Mutations in a nanobody designed against a mycobacterial chagasin-domain protein

The starting design was a 116-residue nanobody (VHH), modelled with all three CDRs against the proteinase inhibitor I42 chagasin domain-containing protein of Mycobacterium asiaticum. All structures and binding effects described here were computed, not measured. Residues are numbered sequentially along each chain shown, not by an antibody scheme.

Target sequence: MKARLLTSMAALLLLAGCTGGNEAATKSVDVPIDDVLNQSAISRDVTLAVGETLKVSLGANHSTPYRWTPDPKIADTAVLKQTGHEYIHADTDRVGAPGTEVWMFSSLRPGKTTIVASYGSIVGDAAPTCVFTANVTVQ

Starting nanobody: QVQLVESGGGLVQPGGRLRLSCAASGFTSPPYFMQWYRQSPGTERELVAAIFLRVGRTDYGDSVKGRFTISRDNAKTTVYLEMNSLKPEDTATYYCSANTTEELYWGRGTQVTVSS

The two are predicted to dock like this:
Amino acid sequence: MKARLLTSMAALLLLAGCTGGNEAATKSVDVPIDDVLNQSAISRDVTLAVGETLKVSLGANHSTPYRWTPDPKIADTAVLKQTGHEYIHADTDRVGAPGTEVWMFSSLRPGKTTIVASYGSIVGDAAPTCVFTANVTVQ
Amino acid sequence: QVQLVESGGGLVQPGGRLRLSCAASGFTSPPYFMQWYRQSPGTERELVAAIFLRVGRTDYGDSVKGRFTISRDNAKTTVYLEMNSLKPEDTATYYCSANTTEELYWGRGTQVTVSS
Repeated sequence: MKARLLTSMAALLLLAGCTGGNEAATKSVDVPIDDVLNQSAISRDVTLAVGETLKVSLGANHSTPYRWTPDPKIADTAVLKQTGHEYIHADTDRVGAPGTEVWMFSSLRPGKTTIVASYGSIVGDAAPTCVFTANVTVQ
Repeated sequence: QVQLVESGGGLVQPGGRLRLSCAASGFTSPPYFMQWYRQSPGTERELVAAIFLRVGRTDYGDSVKGRFTISRDNAKTTVYLEMNSLKPEDTATYYCSANTTEELYWGRGTQVTVSS
């Protein structure tokens, strides 16, 4: 049975065509801020080849007290490791516009793992209002 | 036109109480967070309380936890700040703010003075 590749708002495979170097292919998962604000759980399935990079982009707004977990939990770090994290501000001069929380991951060996990030308040200890899970298969 | 109008500020003795209101109007996209901030002269603006309007989840700054309560009306057009056990350190201008998926809006503020 072939794996089901879920289409997100971002390209599943970006590519190639870069000049002058060896680059691993990058797959993307994107969740817009509206989904983060209106759903308590969001799940995506992703399949990577060994050596591919995964970019996870989640809507966020740092003008609120809410944040995504700075380092998402990876269930099996022998299969997948985080290689980067940044917050990208909205491309606008409007004060308080939502931005995007971005993490990069590298696939290391065949296997299955998860990435889990939680959206919640930094000023309290309340449960998160949204949990994002990526179900990752490296093959 | 988007407006956030605070009211309920005033002069009160230490140990007293006040209730602030923030009335929101003119939004084409409903806000999803509303907050109270405060600022004293010579200081940076600090978060006092926040509410996630859809789910009703609340958060408080450490200095007011247990003393202040943020709440909303059923229509989610007015947000309140119930302030109990007021201290001179609570003296500040209190501002209401609201986030939409487009931007952040601020009210003009209301003065709270706790005299020692």

In CDR1, Y32 lay against target L37 and hydrogen-bonded to target N61, while F33 covered target T64 and Y66. Framework L47 and CDR2 A50 met target P65, and F52 rested on target L37, Y66 and T129. Binder R54, R57 and D59 added hydrogen bonds. CDR3 reached target S63 and T64 through N99, and target R94 and V95 through E103 and L104. Each variant was compared with its parent, the best design up to that point.

With F to L at position 33 and N to R at position 99, the predicted association deteriorated sharply. Binder F33 had covered target T64 and Y66, and binder N99 had hydrogen-bonded to target S63. Losing the ring or fitting in a long, charged side chain could each have been disruptive, but the variant could not be placed reliably on the target.

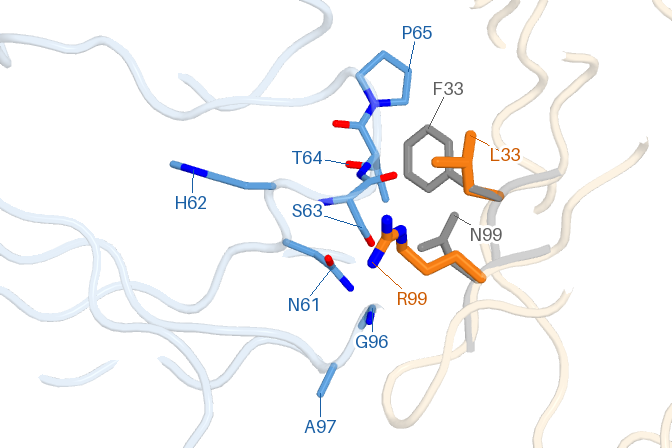
F33L and N99R laid onto the parent's pose near target S63, T64 and P65, with old side chains gray, new ones orange and target residues blue. In every panel, a dashed line is a polar contact in that particular model; the text counts only contacts that most of the models share.

The variant with T to M at position 101 and E to Y at position 103 was predicted to bind about as tightly as the parent. Methionine reached target L37, which threonine had only grazed, and tyrosine lay against target R94 as glutamate had. The added nonpolar contact brought no evident net gain, and the parent was kept.

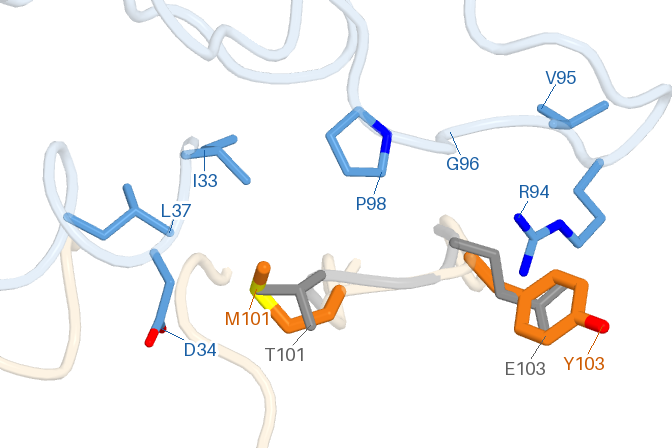
T101M and E103Y near target L37, R94 and P98.

The binder with R to K at position 57 and L to F at position 104 underperformed the parent in the prediction. Lysine hydrogen-bonded to the backbone of target D125, where arginine had bonded to that of A127. Phenylalanine settled on target S63 and G96, but the backbone hydrogen bond from position 104 to target V95 disappeared. That loss was a plausible cost, though the two mutations were not separated.

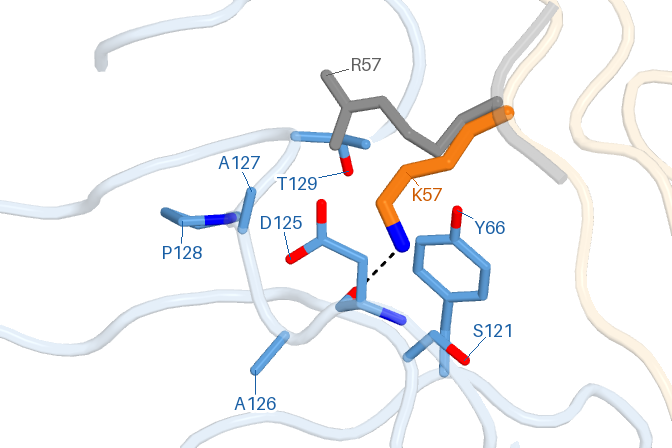
R57K near target D125, A126 and A127.

Under F to N at position 52, computed binding was worse. The ring had spanned target L37, Y66 and T129, whereas the small, polar asparagine only brushed the last two. Binder R54 traded its bond to the target L37 backbone for one to target N38, and binder E103 gained a salt bridge to target R94. These shifts apparently could not replace the nonpolar packing.

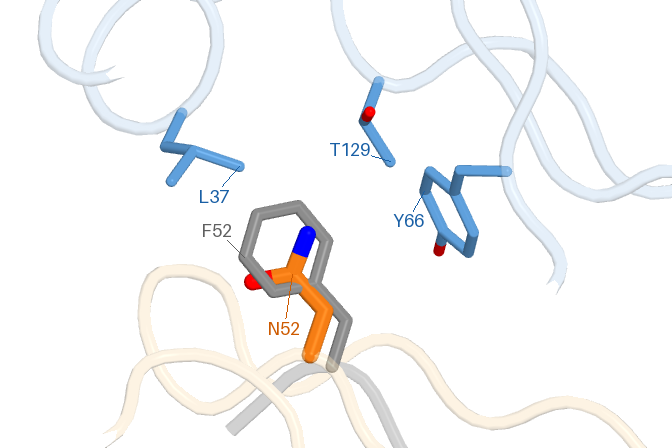
F52N near target L37, Y66 and T129.

With R to Y at position 57 and L to Y at position 104, the modelled association weakened greatly. Both original residues had hydrogen-bonded to the target backbone, at A127 and V95 respectively. Bulky rings may have suited these loop contacts poorly, but no trustworthy pose emerged to show it.

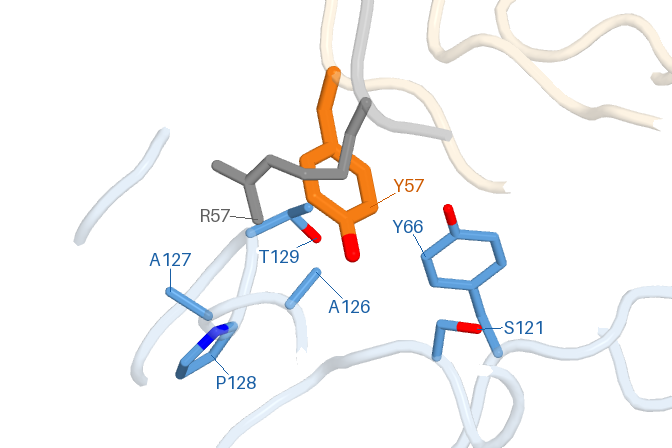
R57Y near target A126, A127 and T129.

Taken alone, R to I at position 54 gave tighter predicted binding than the parent. Arginine had hydrogen-bonded to the backbone of target L37 and leaned on N38, both in a helix. Isoleucine gave up those contacts and packed on L37 itself. A compact hydrophobic side chain probably suited the leucine better than a flexible, charged one that is costly to take out of water. This variant became the parent.

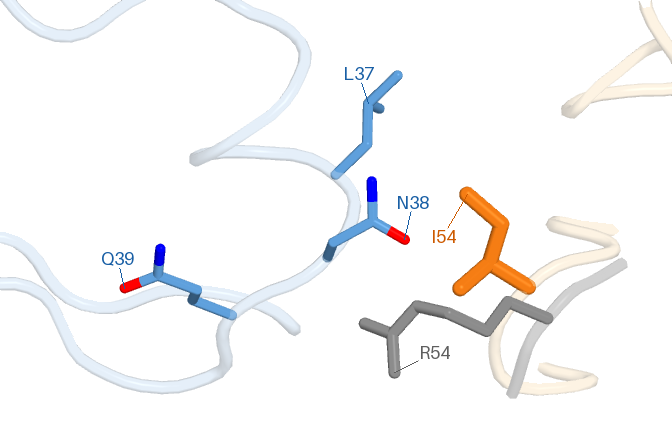
R54I near target L37, N38 and Q39.

The binder with Q to Y at position 35 was predicted to fall short of the new parent. Glutamine had sat just at the limit of contact with target S63, T64 and P65. Tyrosine packed on P65, and binder N99 gained a hydrogen bond to the target G96 backbone. These added contacts did not explain the decline.

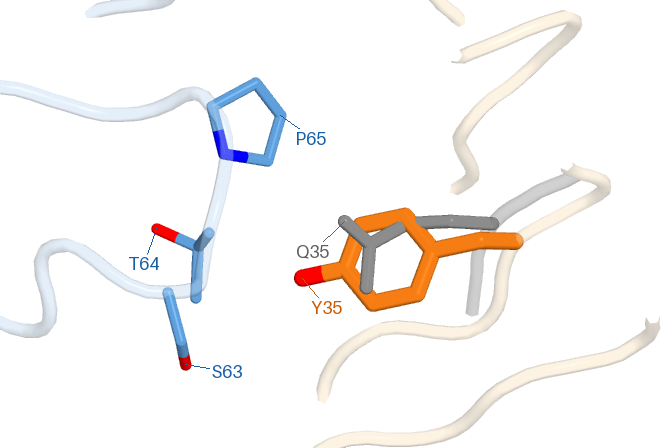
Q35Y near target S63, T64 and P65.

Under F to N at position 52, now alongside binder I54, predicted binding was far worse. Asparagine again lost target L37 and scarcely reached Y66 and T129, this time with no new contacts elsewhere. Two losses on different parents suggested that this patch depended on a large nonpolar side chain.

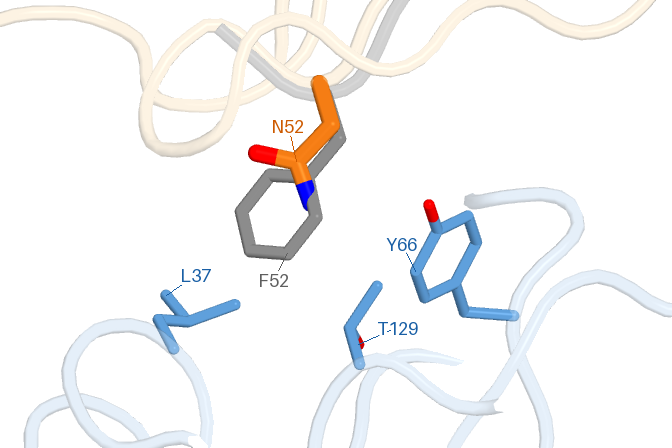
F52N near target L37, Y66 and T129.

With R to K at position 57 and E to Q at position 103, the predicted association improved. Lysine again left the target A127 backbone, along with arginine's packing on target T129 in this parent, and bonded to the backbone of target D125. It also lay against that acidic residue, a reasonable neighbour for a positive charge. Glutamine kept the packing on target R94 without glutamate's charge. Neither mutation could be credited alone, but the result pointed toward F104 as the problem in the earlier lysine variant. Both were carried into the new parent.

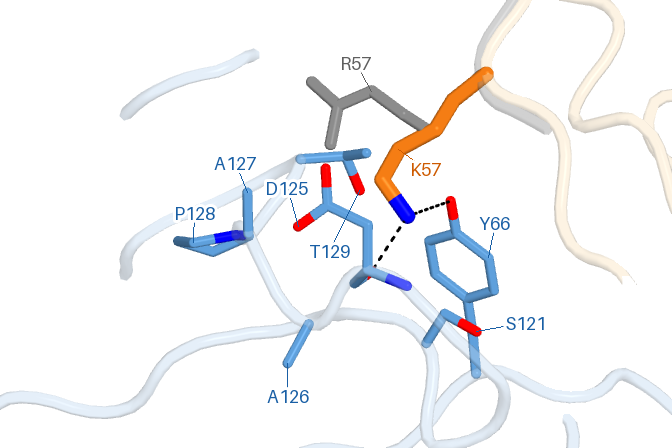
R57K near target D125, A127 and T129.

The variant with F to Y at position 52 and E to R at position 102 was expected to bind much less tightly than the parent. Tyrosine kept all the ring's packing and added a hydrogen bond to the target L37 backbone. Binder E102, however, had formed a salt bridge with target R94 in the parent. Arginine still touched R94 and bonded to it through its own backbone, but brought two positive charges together. Repulsion was the likelier cause, although tyrosine was not tested separately.

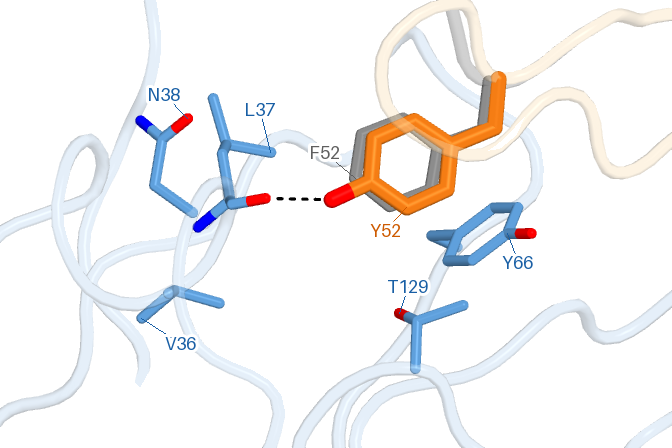
F52Y near target L37, Y66 and T129.

The binder with Y to L at position 32 and F to W at position 33 fell far behind the parent in the prediction. Leucine lacked the hydroxyl with which tyrosine could bond to target N61, and tryptophan needed more room than phenylalanine over target T64 and Y66. Either might have mattered, as the binding geometry became too uncertain to read.

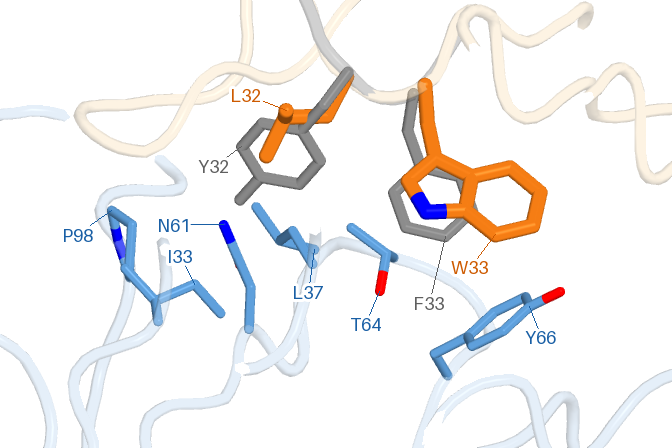
Y32L and F33W laid onto the parent's pose near target L37, N61, T64 and Y66.

Under N to K at position 99, computed binding was much worse. Asparagine had bonded to target S63 and packed on T64, and with lysine no dependable pose was found. This single mutation echoed the earlier variant containing R99, suggesting that the site favored a short, neutral polar side chain over a long, positive one.

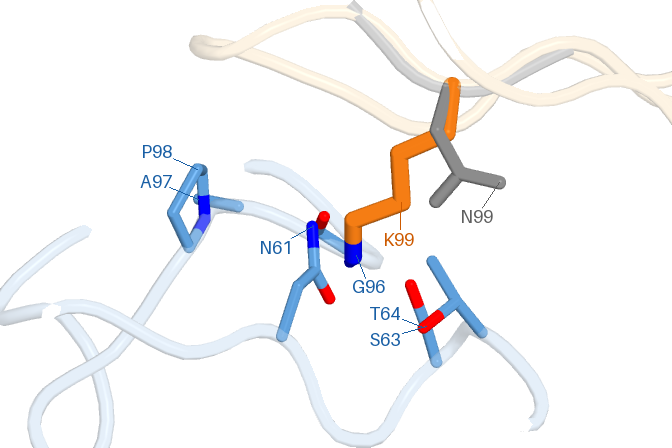
N99K laid onto the parent's pose near target S63, T64 and G96.

With Q to Y at position 35 and D to Q at position 59, the predicted association deteriorated. Glutamine 59 kept the hydrogen bond to target S121 but moved from target V123 to P65, where the tyrosine also packed. Binder L47 lost both P65 and V123, and binder K57 shifted its bond from target D125 to A127. The larger residues may have displaced their neighbours, but Y35 had already been unfavorable alone, so the role of Q59 stayed unclear.

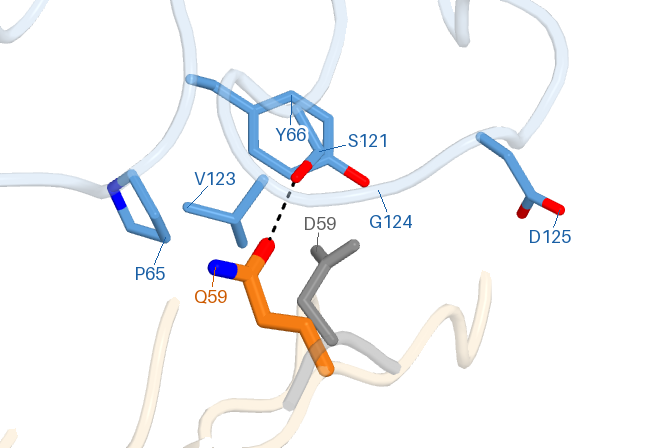
D59Q near target P65, S121 and V123.

The variant with A to L at position 50 and D to S at position 59 was predicted to bind less tightly than the parent. Leucine extended alanine's contact with target P65 to Y66, but the shorter serine lost the hydrogen bond to target S121 and hardly reached V123. Binder K57 again left target D125 for A127. Aspartate may have helped to hold this side of the interface, though crowding by leucine was also possible.

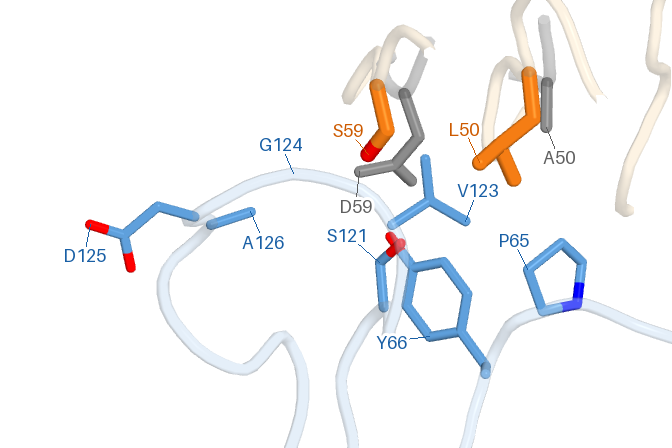
A50L and D59S near target P65, Y66, S121 and V123.

The binder with T to P at position 101 and L to P at position 104 badly underperformed the parent in the prediction, and its pose was unresolved. Threonine had made little contact, but leucine had packed on target G96 and shared a backbone hydrogen bond with target V95. Proline has no backbone NH and restricts loop shape, so the pair may have broken that bond or distorted CDR3.

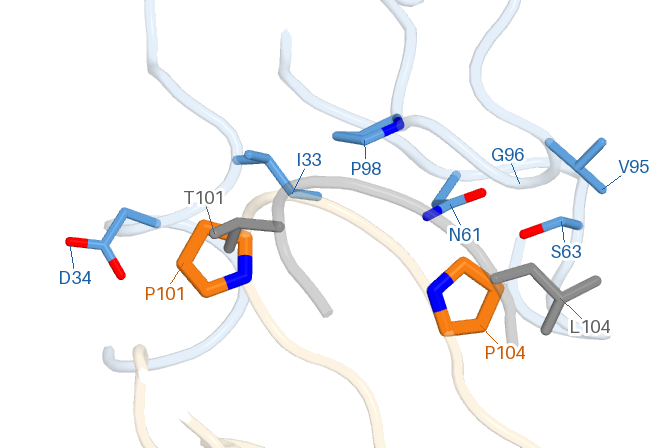
T101P and L104P near target V95, G96 and P98.

The best design overall carried R to I at position 54, R to K at position 57 and E to Q at position 103. It had a confidently modelled interface and was predicted to bind far better than the start.

Final nanobody: QVQLVESGGGLVQPGGRLRLSCAASGFTSPPYFMQWYRQSPGTERELVAAIFLIVGKTDYGDSVKGRFTISRDNAKTTVYLEMNSLKPEDTATYYCSANTTEQLYWGRGTQVTVSS

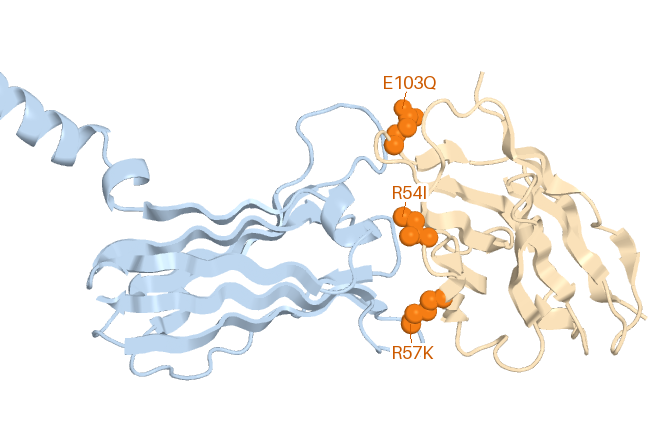
The final complex, with the target pale blue, the binder pale orange and the side chains that differ from the start as orange spheres.

For this target, the predictions favored nonpolar packing around target L37, T64 and Y66, supplied by the binder's aromatic Y32, F33 and F52 and aliphatic I54, with L47 and A50 on target P65. They favored keeping short polar side chains at binder 59 and 99, aspartate for target S121 and asparagine for S63. The preferred design also set K57 against target D125, acidic E102 and neutral Q103 against target R94, and L104 in a backbone bond with target V95. Single mutations argued against asparagine at binder 52, tyrosine at 35 and lysine at 99. Paired mutations argued, less firmly, against a positive charge at 102, aromatics or proline at 104, and replacing Y32, F33 or D59. Extra contacts alone did not reliably improve predicted binding.